# Mutating a minibinder against a Vibrio HEPN domain protein

The target is the Cthe-2314-like HEPN domain-containing protein from Vibrio metschnikovii.

Target sequence: MELLERSTLDKVLNLSLPLETLSRFESAFQGLAYQSEYCSFHYEEFLKSCEKHELAMMGKLDVESTTNPQYYRIAFESHAYAFFCCLHALIESVPYLLNIAMQINLDFESRHIGWNTIKKYSTKEKFGRGLDLVSQICDSDSYEELSHLVNVSKHRRIPRIDSGVLSRGDEGQVKAAFKEKDLCVNFRSYNIQSLMVTIHDELHPLLLKLVNEFIDFHAHKS

Starting binder sequence: MKFKSLSELSDEGKEVVEKADDVIEKIIEETEDEELKEKAILLKEDIDKNFNDAESIAKEYGYDDEMVELMKANAIINTALWYDINIEDYL

In silico complex, binder last:
């Protein structure tokens, strides 16, 4: 997946910003580009690991040595968690990048820079068509579910992924799910396959489109 | 660590599936070895997940009950080996 292209970064040099601020923006942009690649890597490795686990369970995995199916269970669980954590960190980093270019909070490393900051100062004049993308990202059900999952993982034990969740009508979808079983109140069950697919195919591209359109819009204003 | 193939299992696979839960619970309740106890708890959780996997695979691919039992027995033995537990020693 080719995400934040070099041509987008080259347009940054056309922004009317102090030289030190442009350097900071470029560093933040490169960080987002790598984080986006990490998200995609973990998504692909999750899919591969789920397939290998299924084949190993059926006795159909052809390897040079017999590999314990438990390897592939640990692999797909760890890649799912890495994907969610990386994607959530990517989403939370975008406001930091946008703030540098918009110069809303001149304390560029402030912990108070977030989506509420961006939404407060998001106008058609500053974003053009990108304004709709801010709302689409911030109001998405997949972002809310991702944030909840990451919060549960940080403050409780990491839930183990249970592949027994039935997905009616989702043929060809990787069958992985997890349940939180340590609490008796407000228990959530996730279809992890649907959530990962929605995030990978919809939310992740929206984030990158927002960044690209923001830079393009501002580069043409000068 | 080498897992057993489905072809290496026999009628012993049915006994493993039938008795594993009781064997593992006895280990958890009776052992004075804290490391073994912790491994048996993890084994119990992973076996439940692997049973769900076997059922889901069988439903998707149309396997008969005999194949499901073999997949379950294989999963029990190999998951136990992952935790350095030879479940057959307790049967």
């Amino acid at each position: 997946m080719e995400l934040l292209e070099r041509s987008t970064l080259d347009k940054v040099l056309n922004l009317s910003l102090p030289l030190e601020t442009l350097s900071r923006f470029e560093s933040a942009f490169q960080g987002l580009a790598y984080q986006s690649e990490y998200c995609s890597f973990h998504y692909e490795e999750f899919l591969k690991s789920c397939e290998k686990h299924e084949l190993a369970m059926m006795g159909k995995l052809d390897v040079e040595s017999t590999t314990n199916p438990q390897y592939y269970r640990i692999a797909f669980e760890s890649h799912a968690y890495a994907f969610f954590c990386c994607l959530h960190a990517l989403i939370e980093s975008v406001p930091y990048l946008l703030n540098i270019a918009m110069q809303i909070n001149l304390d560029f490393e402030s912990r108070h820079i977030g989506w509420n900051t961006i939404k407060k100062y998001s106008t058609k004049e500053k974003f053009g068509r990108g304004l709709d993308l801010v709302s689409q990202i911030c109001d998405s059900d997949s972002y809310e579910e991702l944030s909840h999952l990451v919060n549960v993982s940080k403050h409780r034990r990491i839930p183990r992924i249970d592949s027994g969740v039935l997905s009616r009508g989702d043929e060809g979808q990787v069958k992985a799910a997890f349940k939180e079983k340590d609490l008796c109140v407000n228990f959530r069950s996730y279809n992890i396959q649907s959530l990962m697919v929605t995030i990978h195919d919809e939310l992740h591209p929206l984030l990158l489109k927002l960044v690209n359109e923001f830079i393009d819009f501002h580069a043409h204003k000068s | 660590m080498k897992f057993k193939s489905l072809s290496e299992l026999s009628d012993e696979g049915k006994e493993v599936v039938e008795k594993a839960d009781d064997v593992i619970e006895k280990i958890i309740e009776e052992t004075e070895d804290e490391e073994l106890k912790e491994k048996a708890i993890l084994l119990k959780e992973d076996i439940d997940k692997n049973f769900n996997d076997a059922e889901s695979i069988a439903k998707e691919y149309g396997y008969d009950d005999e194949m499901v039992e073999l997949m379950k027995a294989n999963a029990i033995i190999n998951t136990a080996l992952w935790y350095d537990i030879n479940i057959e020693d307790y049967l």

All structures and binding changes described here come from computational prediction, and none has been measured.

Design 1. After mutating isoleucine 57 to threonine, glutamate 60 to alanine and tryptophan 82 to alanine, the binder is predicted to bind far more loosely. In the starting sequence, Ile57 rests against target Glu54, Met57 and Met58, while Trp82 covers target Asn68, Gln70, Tyr71 and Ile74. The variant cannot be placed reliably. Shrinking two hydrophobic side chains probably costs more than is gained by removing the charge of Glu60 from beside target Glu54. The starting sequence remains the parent sequence.

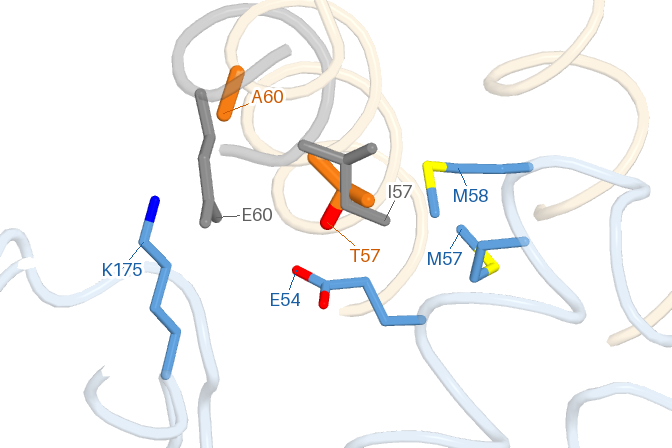
Isoleucine 57 to threonine and glutamate 60 to alanine, overlaid on the parent's pose near target Glu54, Met57 and Met58, with old side chains gray, new ones orange and target residues blue. Dashes in these pictures mark polar contacts in a single prediction; the description keeps to bonds found in a majority of the models.

Design 2. Versus the parent sequence, the variant with aspartate 46 to glutamate, glutamate 60 to lysine and tryptophan 82 to phenylalanine is predicted to be the stronger binder. Binder Lys60 forms a salt bridge with target Glu54, turning repulsion into attraction. Glu46 keeps the links to target Gln70 and Arg160, and Phe82 covers the same patch as tryptophan, though binder Asn50 loses its hydrogen bonds. The charge reversal is a plausible cause, but is not isolated. All three mutations carry forward.

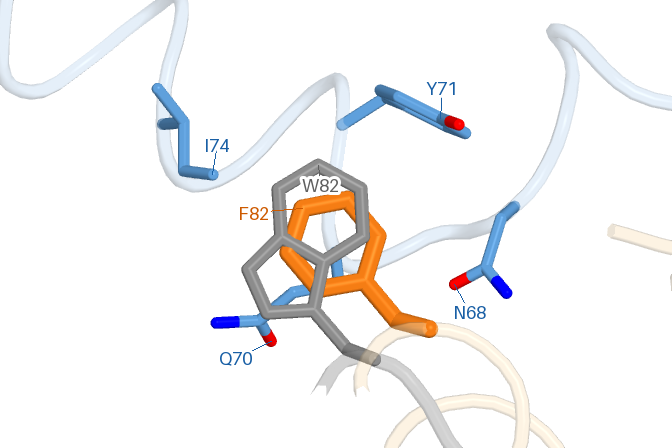
Tryptophan 82 to phenylalanine, beside target Asn68, Gln70, Tyr71 and Ile74.

Design 3. For lysine 2 to histidine, leucine 6 to tyrosine and serine 56 to aspartate, the predicted verdict is much worse binding. In the parent, Leu6 lies against target Met58 and Gly59, Ser56 grazes target Ser163, and Lys2 has no lasting contact. With no dependable model of the new complex, the contacts cannot identify the cause.

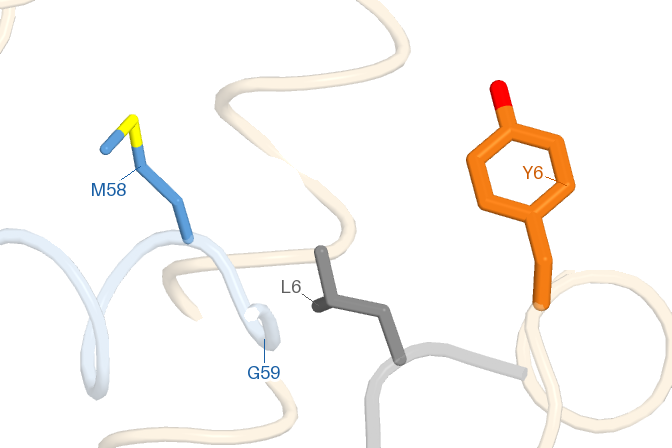
Leucine 6 to tyrosine, overlaid near target Met58 and Gly59.

Design 4. Carrying glutamate 45 to glutamine, glutamate 46 to aspartate and phenylalanine 82 to glutamate, the binder is expected to be far weaker than the parent sequence. Its placement is uncertain. Glu45 has no stable partner to lose, and Asp46 restores the starting residue, so suspicion falls on position 82. A carboxylate prefers water and should substitute poorly for a ring lying against target Tyr71 and Ile74.

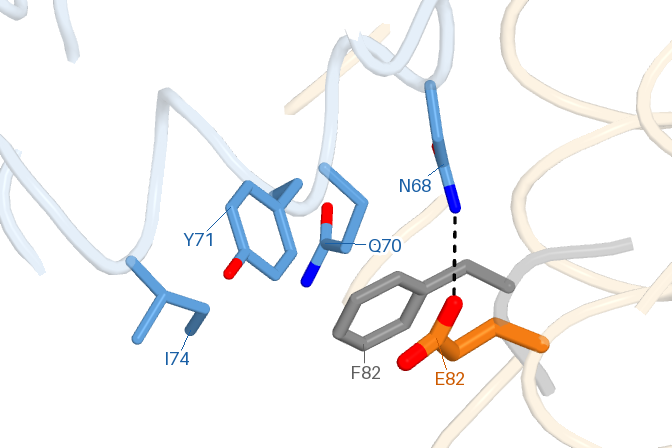
Phenylalanine 82 to glutamate, with target Asn68, Gln70, Tyr71 and Ile74.

Design 5. After phenylalanine 3 to isoleucine, glutamate 45 to proline and aspartate 53 to leucine, modelled binding is looser. Asp53 forms a salt bridge with target Arg73 and hydrogen bonds with target His53 and Ser163. Leucine fits there but can make none of these bonds. Proline may also strain the binder's second helix, and Ile3 finds different neighbors, so the blame may be shared.

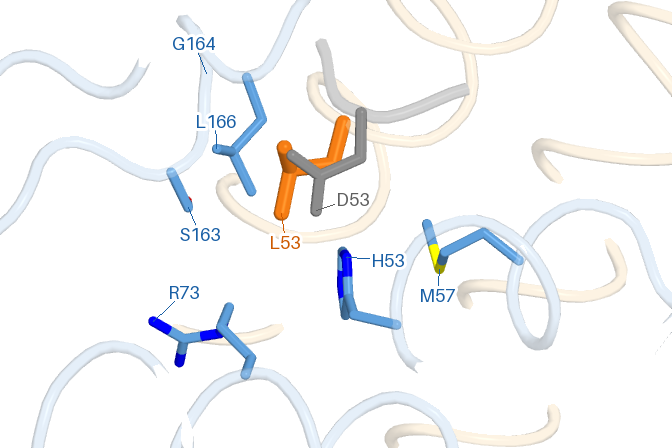
Aspartate 53 to leucine, among target His53, Arg73, Ser163 and Leu166.

Design 6. Against the parent sequence, the variant with isoleucine 57 to tryptophan, tyrosine 61 to lysine and asparagine 74 to valine is computed to be much weaker. Ile57 and Tyr61 both contact target Met58, and Tyr61 hydrogen-bonds to target Glu54, whereas Asn74 only brushes the surface. No convincing complex emerges. Tryptophan may be too bulky here, and lysine lacks tyrosine's flat packing face.

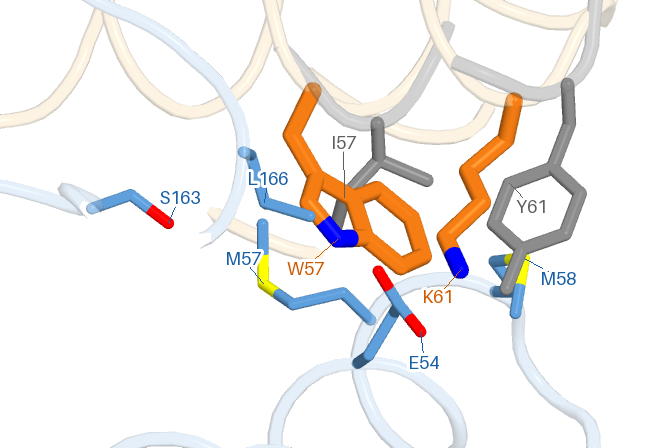
Isoleucine 57 to tryptophan and tyrosine 61 to lysine, overlaid near target Glu54, Met57 and Met58.

Design 7. With glutamate 46 to lysine, aspartate 53 to serine and tyrosine 61 to phenylalanine, predicted binding worsens sharply. The mutations remove the acids that pair with target Arg160 and Arg73, along with the hydroxyl that bonds to target Glu54. The new arrangement is unresolved, but a lysine facing these arginines would probably be repelled.

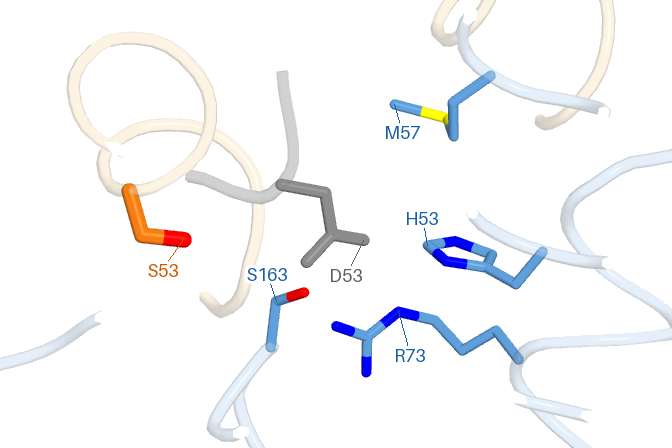
Aspartate 53 to serine, overlaid near target His53, Arg73 and Ser163.

Design 8. Carrying serine 5 to tryptophan, glutamate 46 to tryptophan and asparagine 78 to glutamine, the binder is predicted to be far weaker than its parent. It finds no well-defined position. Ser5 has no regular contact to lose, but tryptophan at 46 cannot keep the salt bridge to target Arg160. The longer Gln78 may also disturb the backbone hydrogen bond with target Asn68 and the fit against Pro69.

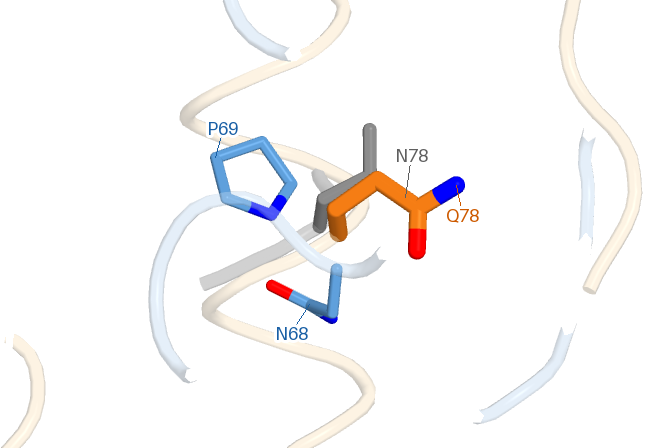
Asparagine 78 to glutamine, overlaid near target Asn68 and Pro69.

Design 9. After leucine 6 to tyrosine, asparagine 52 to serine and serine 56 to aspartate, the binder is expected to bind more tightly. It shifts on the target, and Asp56 hydrogen-bonds to target Ser163 while touching Val165. Binder Asn50 gains hydrogen bonds to target His53 and Gln70, while Tyr6 and Ser52 make no lasting contact. Design 3 shares the mutations at 6 and 56, so their effect apparently depends on position 2 or 52, in a way the contacts do not explain. This becomes the parent sequence.

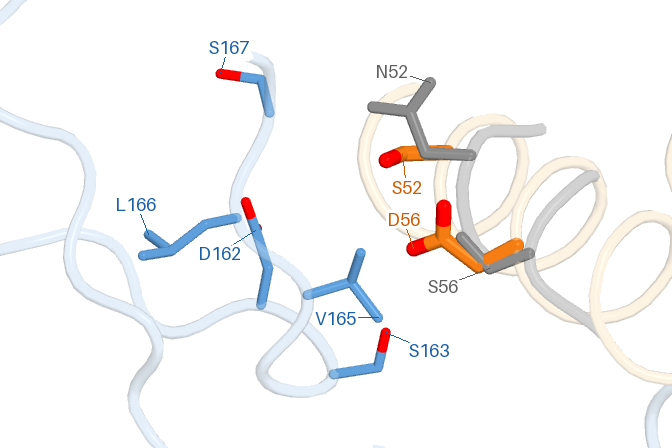
Serine 56 to aspartate and asparagine 52 to serine, beside target Asp162, Ser163 and Val165.

Design 10. Versus the new parent, the variant with aspartate 53 to glycine, aspartate 56 to glutamate and leucine 81 to glutamine is modelled as much weaker. No trustworthy placement results. Glycine removes the side chain that reaches target Arg73 and Ser163, and tends to loosen helices. Glu56 may overshoot target Ser163, while Leu81 has only a glancing contact to lose.

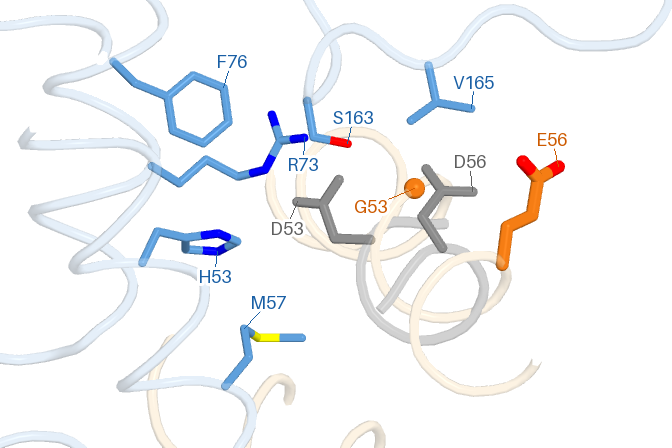
Aspartate 53 to glycine and aspartate 56 to glutamate, overlaid near target Arg73, Ser163 and Val165.

Design 11. For asparagine 50 to leucine, lysine 60 to valine and methionine 67 to isoleucine, the computed verdict is worse binding. The binder shifts, with Leu50 still against target Met57 and Ile67 against target Met58. However, position 50 gives up its hydrogen bonds and position 60 its salt bridge to target Glu54. Hydrophobic contact seems not to repay these polar losses.

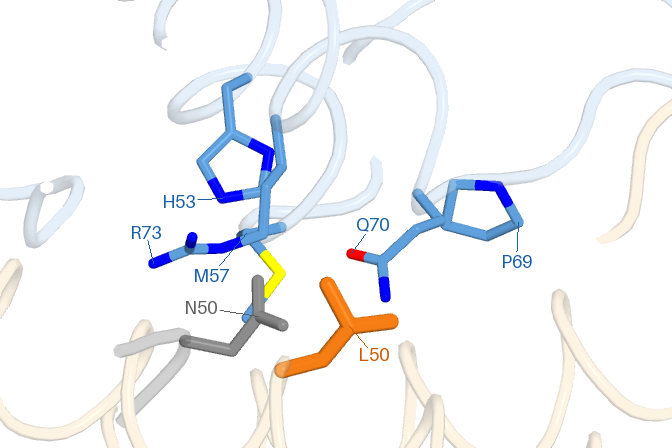
Asparagine 50 to leucine, among target His53, Met57 and Gln70.

Design 12. Carrying glutamate 46 to lysine, leucine 81 to phenylalanine and tyrosine 83 to methionine, the binder is predicted to be much weaker than the parent sequence. Glu46 and Tyr83 both engage target Gln70, and disturbing them may be the cause. In this parent Glu46 also sits near target Glu77, which makes lysine look attractive, yet the variant has no reliable bound structure.

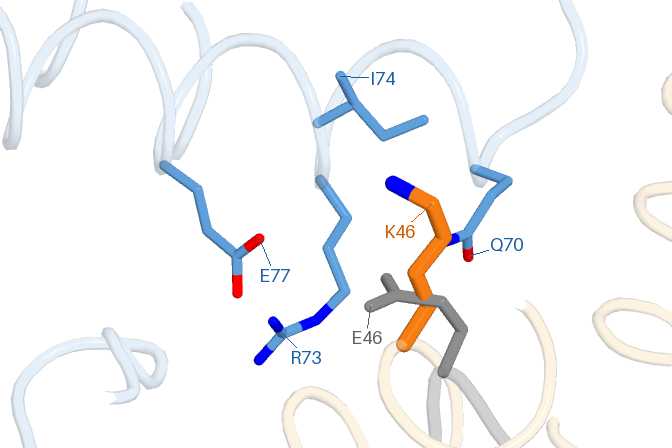
Glutamate 46 to lysine, overlaid near target Gln70, Arg73 and Glu77.

Design 13. After serine 7 to aspartate, isoleucine 47 to leucine and isoleucine 87 to leucine, predicted binding is tighter. None of these positions consistently touches the target, before or after, although binder Met1 now settles against target Met58. The effect may be indirect, and the contacts offer little further explanation. All three mutations join the parent sequence.

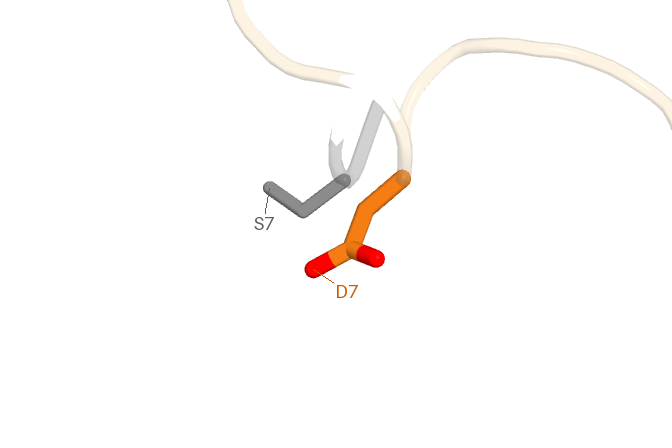
Serine 7 to aspartate, with the old binder laid onto the new pose and no target residue close enough to draw.

Design 14. Compared with this parent, the variant with tyrosine 61 to asparagine, phenylalanine 82 to methionine and tyrosine 83 to histidine is expected to bind far more weakly. The parent's rings cover target Met58 and the patch around target Gln70. The variant cannot be positioned with confidence, perhaps because smaller or more flexible side chains cover these surfaces poorly.

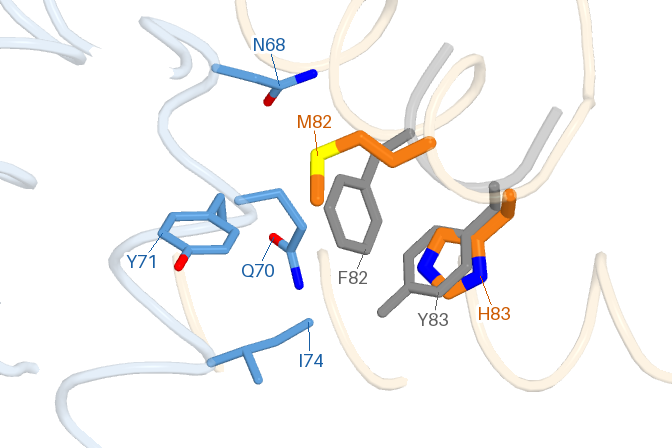
Phenylalanine 82 to methionine and tyrosine 83 to histidine, overlaid near target Gln70, Tyr71 and Ile74.

Design 15. With lysine 49 to valine, aspartate 53 to glutamate and aspartate 56 to phenylalanine, modelled binding worsens greatly. Val49 loses the salt bridge to target Asp162, and Phe56 trades the hydrogen bond with target Ser163 for contact with Gly164. Glu53 still pairs with target Arg73, but its longer reach brings it near the target's acidic Glu54 and Asp162. Even a mutation that preserves charge can introduce repulsion.

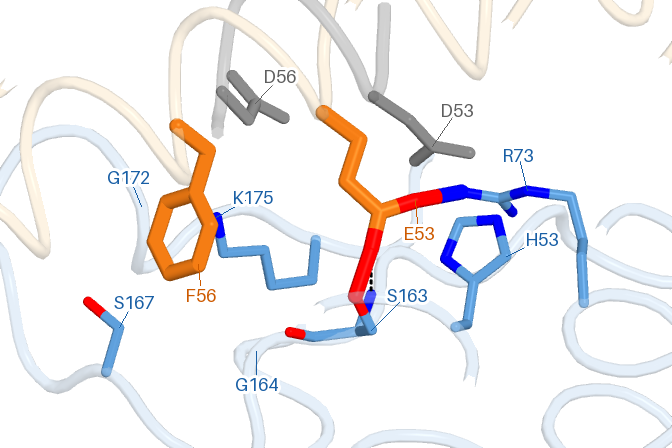
Aspartate 53 to glutamate and aspartate 56 to phenylalanine, beside target Arg73, Ser163 and Gly164.

Design 16. Carrying aspartate 53 to leucine, isoleucine 57 to methionine and threonine 79 to glutamine, the binder is computed to be far weaker than its parent. As in design 5, leucine cannot form the salt bridge with target Arg73. This time the whole placement becomes doubtful, so altered packing at 57, or at 79 beside target Gln70, may add to the damage.

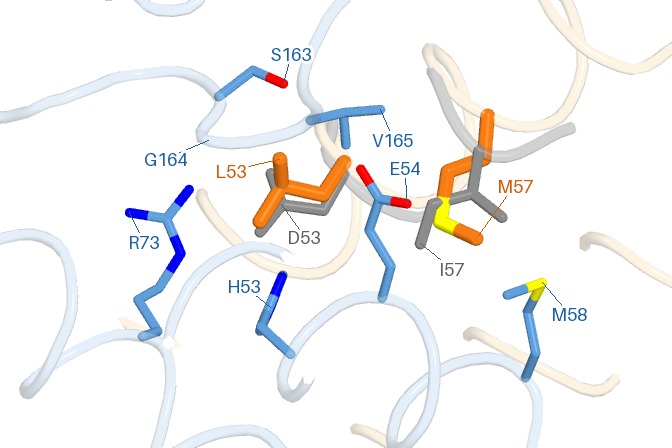
Aspartate 53 to leucine and isoleucine 57 to methionine, overlaid near target His53, Met58 and Arg73.

Design 17. After glutamate 46 to glutamine, isoleucine 57 to valine and tyrosine 83 to arginine, the binder is predicted to bind much more loosely. In the shifted complex, neutral Gln46 keeps the hydrogen bond to target Gln70 but loses the salt bridge to Arg160. Val57 retains only target Met58, and Arg83 leaves target Gln70. Losses of charge pairing and packing probably combine.

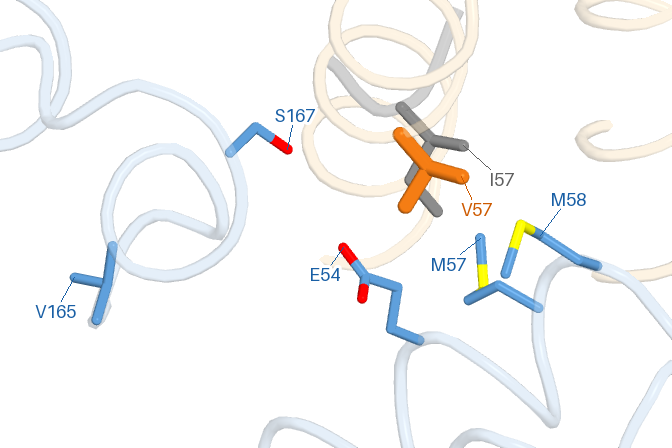
Isoleucine 57 to valine, with target Glu54, Met57, Met58 and Val165.

The best sequence overall is design 13, which also inherits the mutations of designs 2 and 9. It is predicted to bind far better than the starting sequence, with a confidently modelled interface.

Final binder sequence: MKFKSYDELSDEGKEVVEKADDVIEKIIEETEDEELKEKAILLKEELDKNFSDAEDIAKKYGYDDEMVELMKANAIINTALFYDINLEDYL

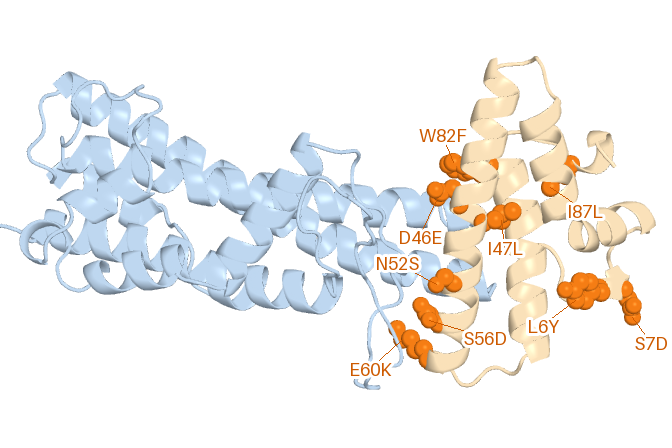
The whole final complex, with the target pale blue, the binder pale orange and side chains that differ from the start as orange spheres.

The predictions favor a second helix whose polar side chains match the target's. Binder Glu46 pairs with target Arg160, Lys49 with target Asp162, Asp53 with target Arg73, and Lys60 with target Glu54. Short hydrogen-bonding side chains complete this face, with Asn50 reaching target Gln70 and Asp56 reaching target Ser163.

They also favor covering two patches. Binder Ile57, Tyr61, Tyr63, Met67 and Met71 gather around target Met58, with isoleucine the apparent best fit at 57. On the third helix, an aromatic ring at 82 lies against target Tyr71 and Ile74, supported by binder Asn78, Thr79 and Tyr83.

Designs fare worse in the predictions when they remove the acid at 46, replace Asp53, substitute Ile57, or trade the interface rings for smaller or charged side chains. Because the mutations always come in groups, each of these single-position preferences remains an inference.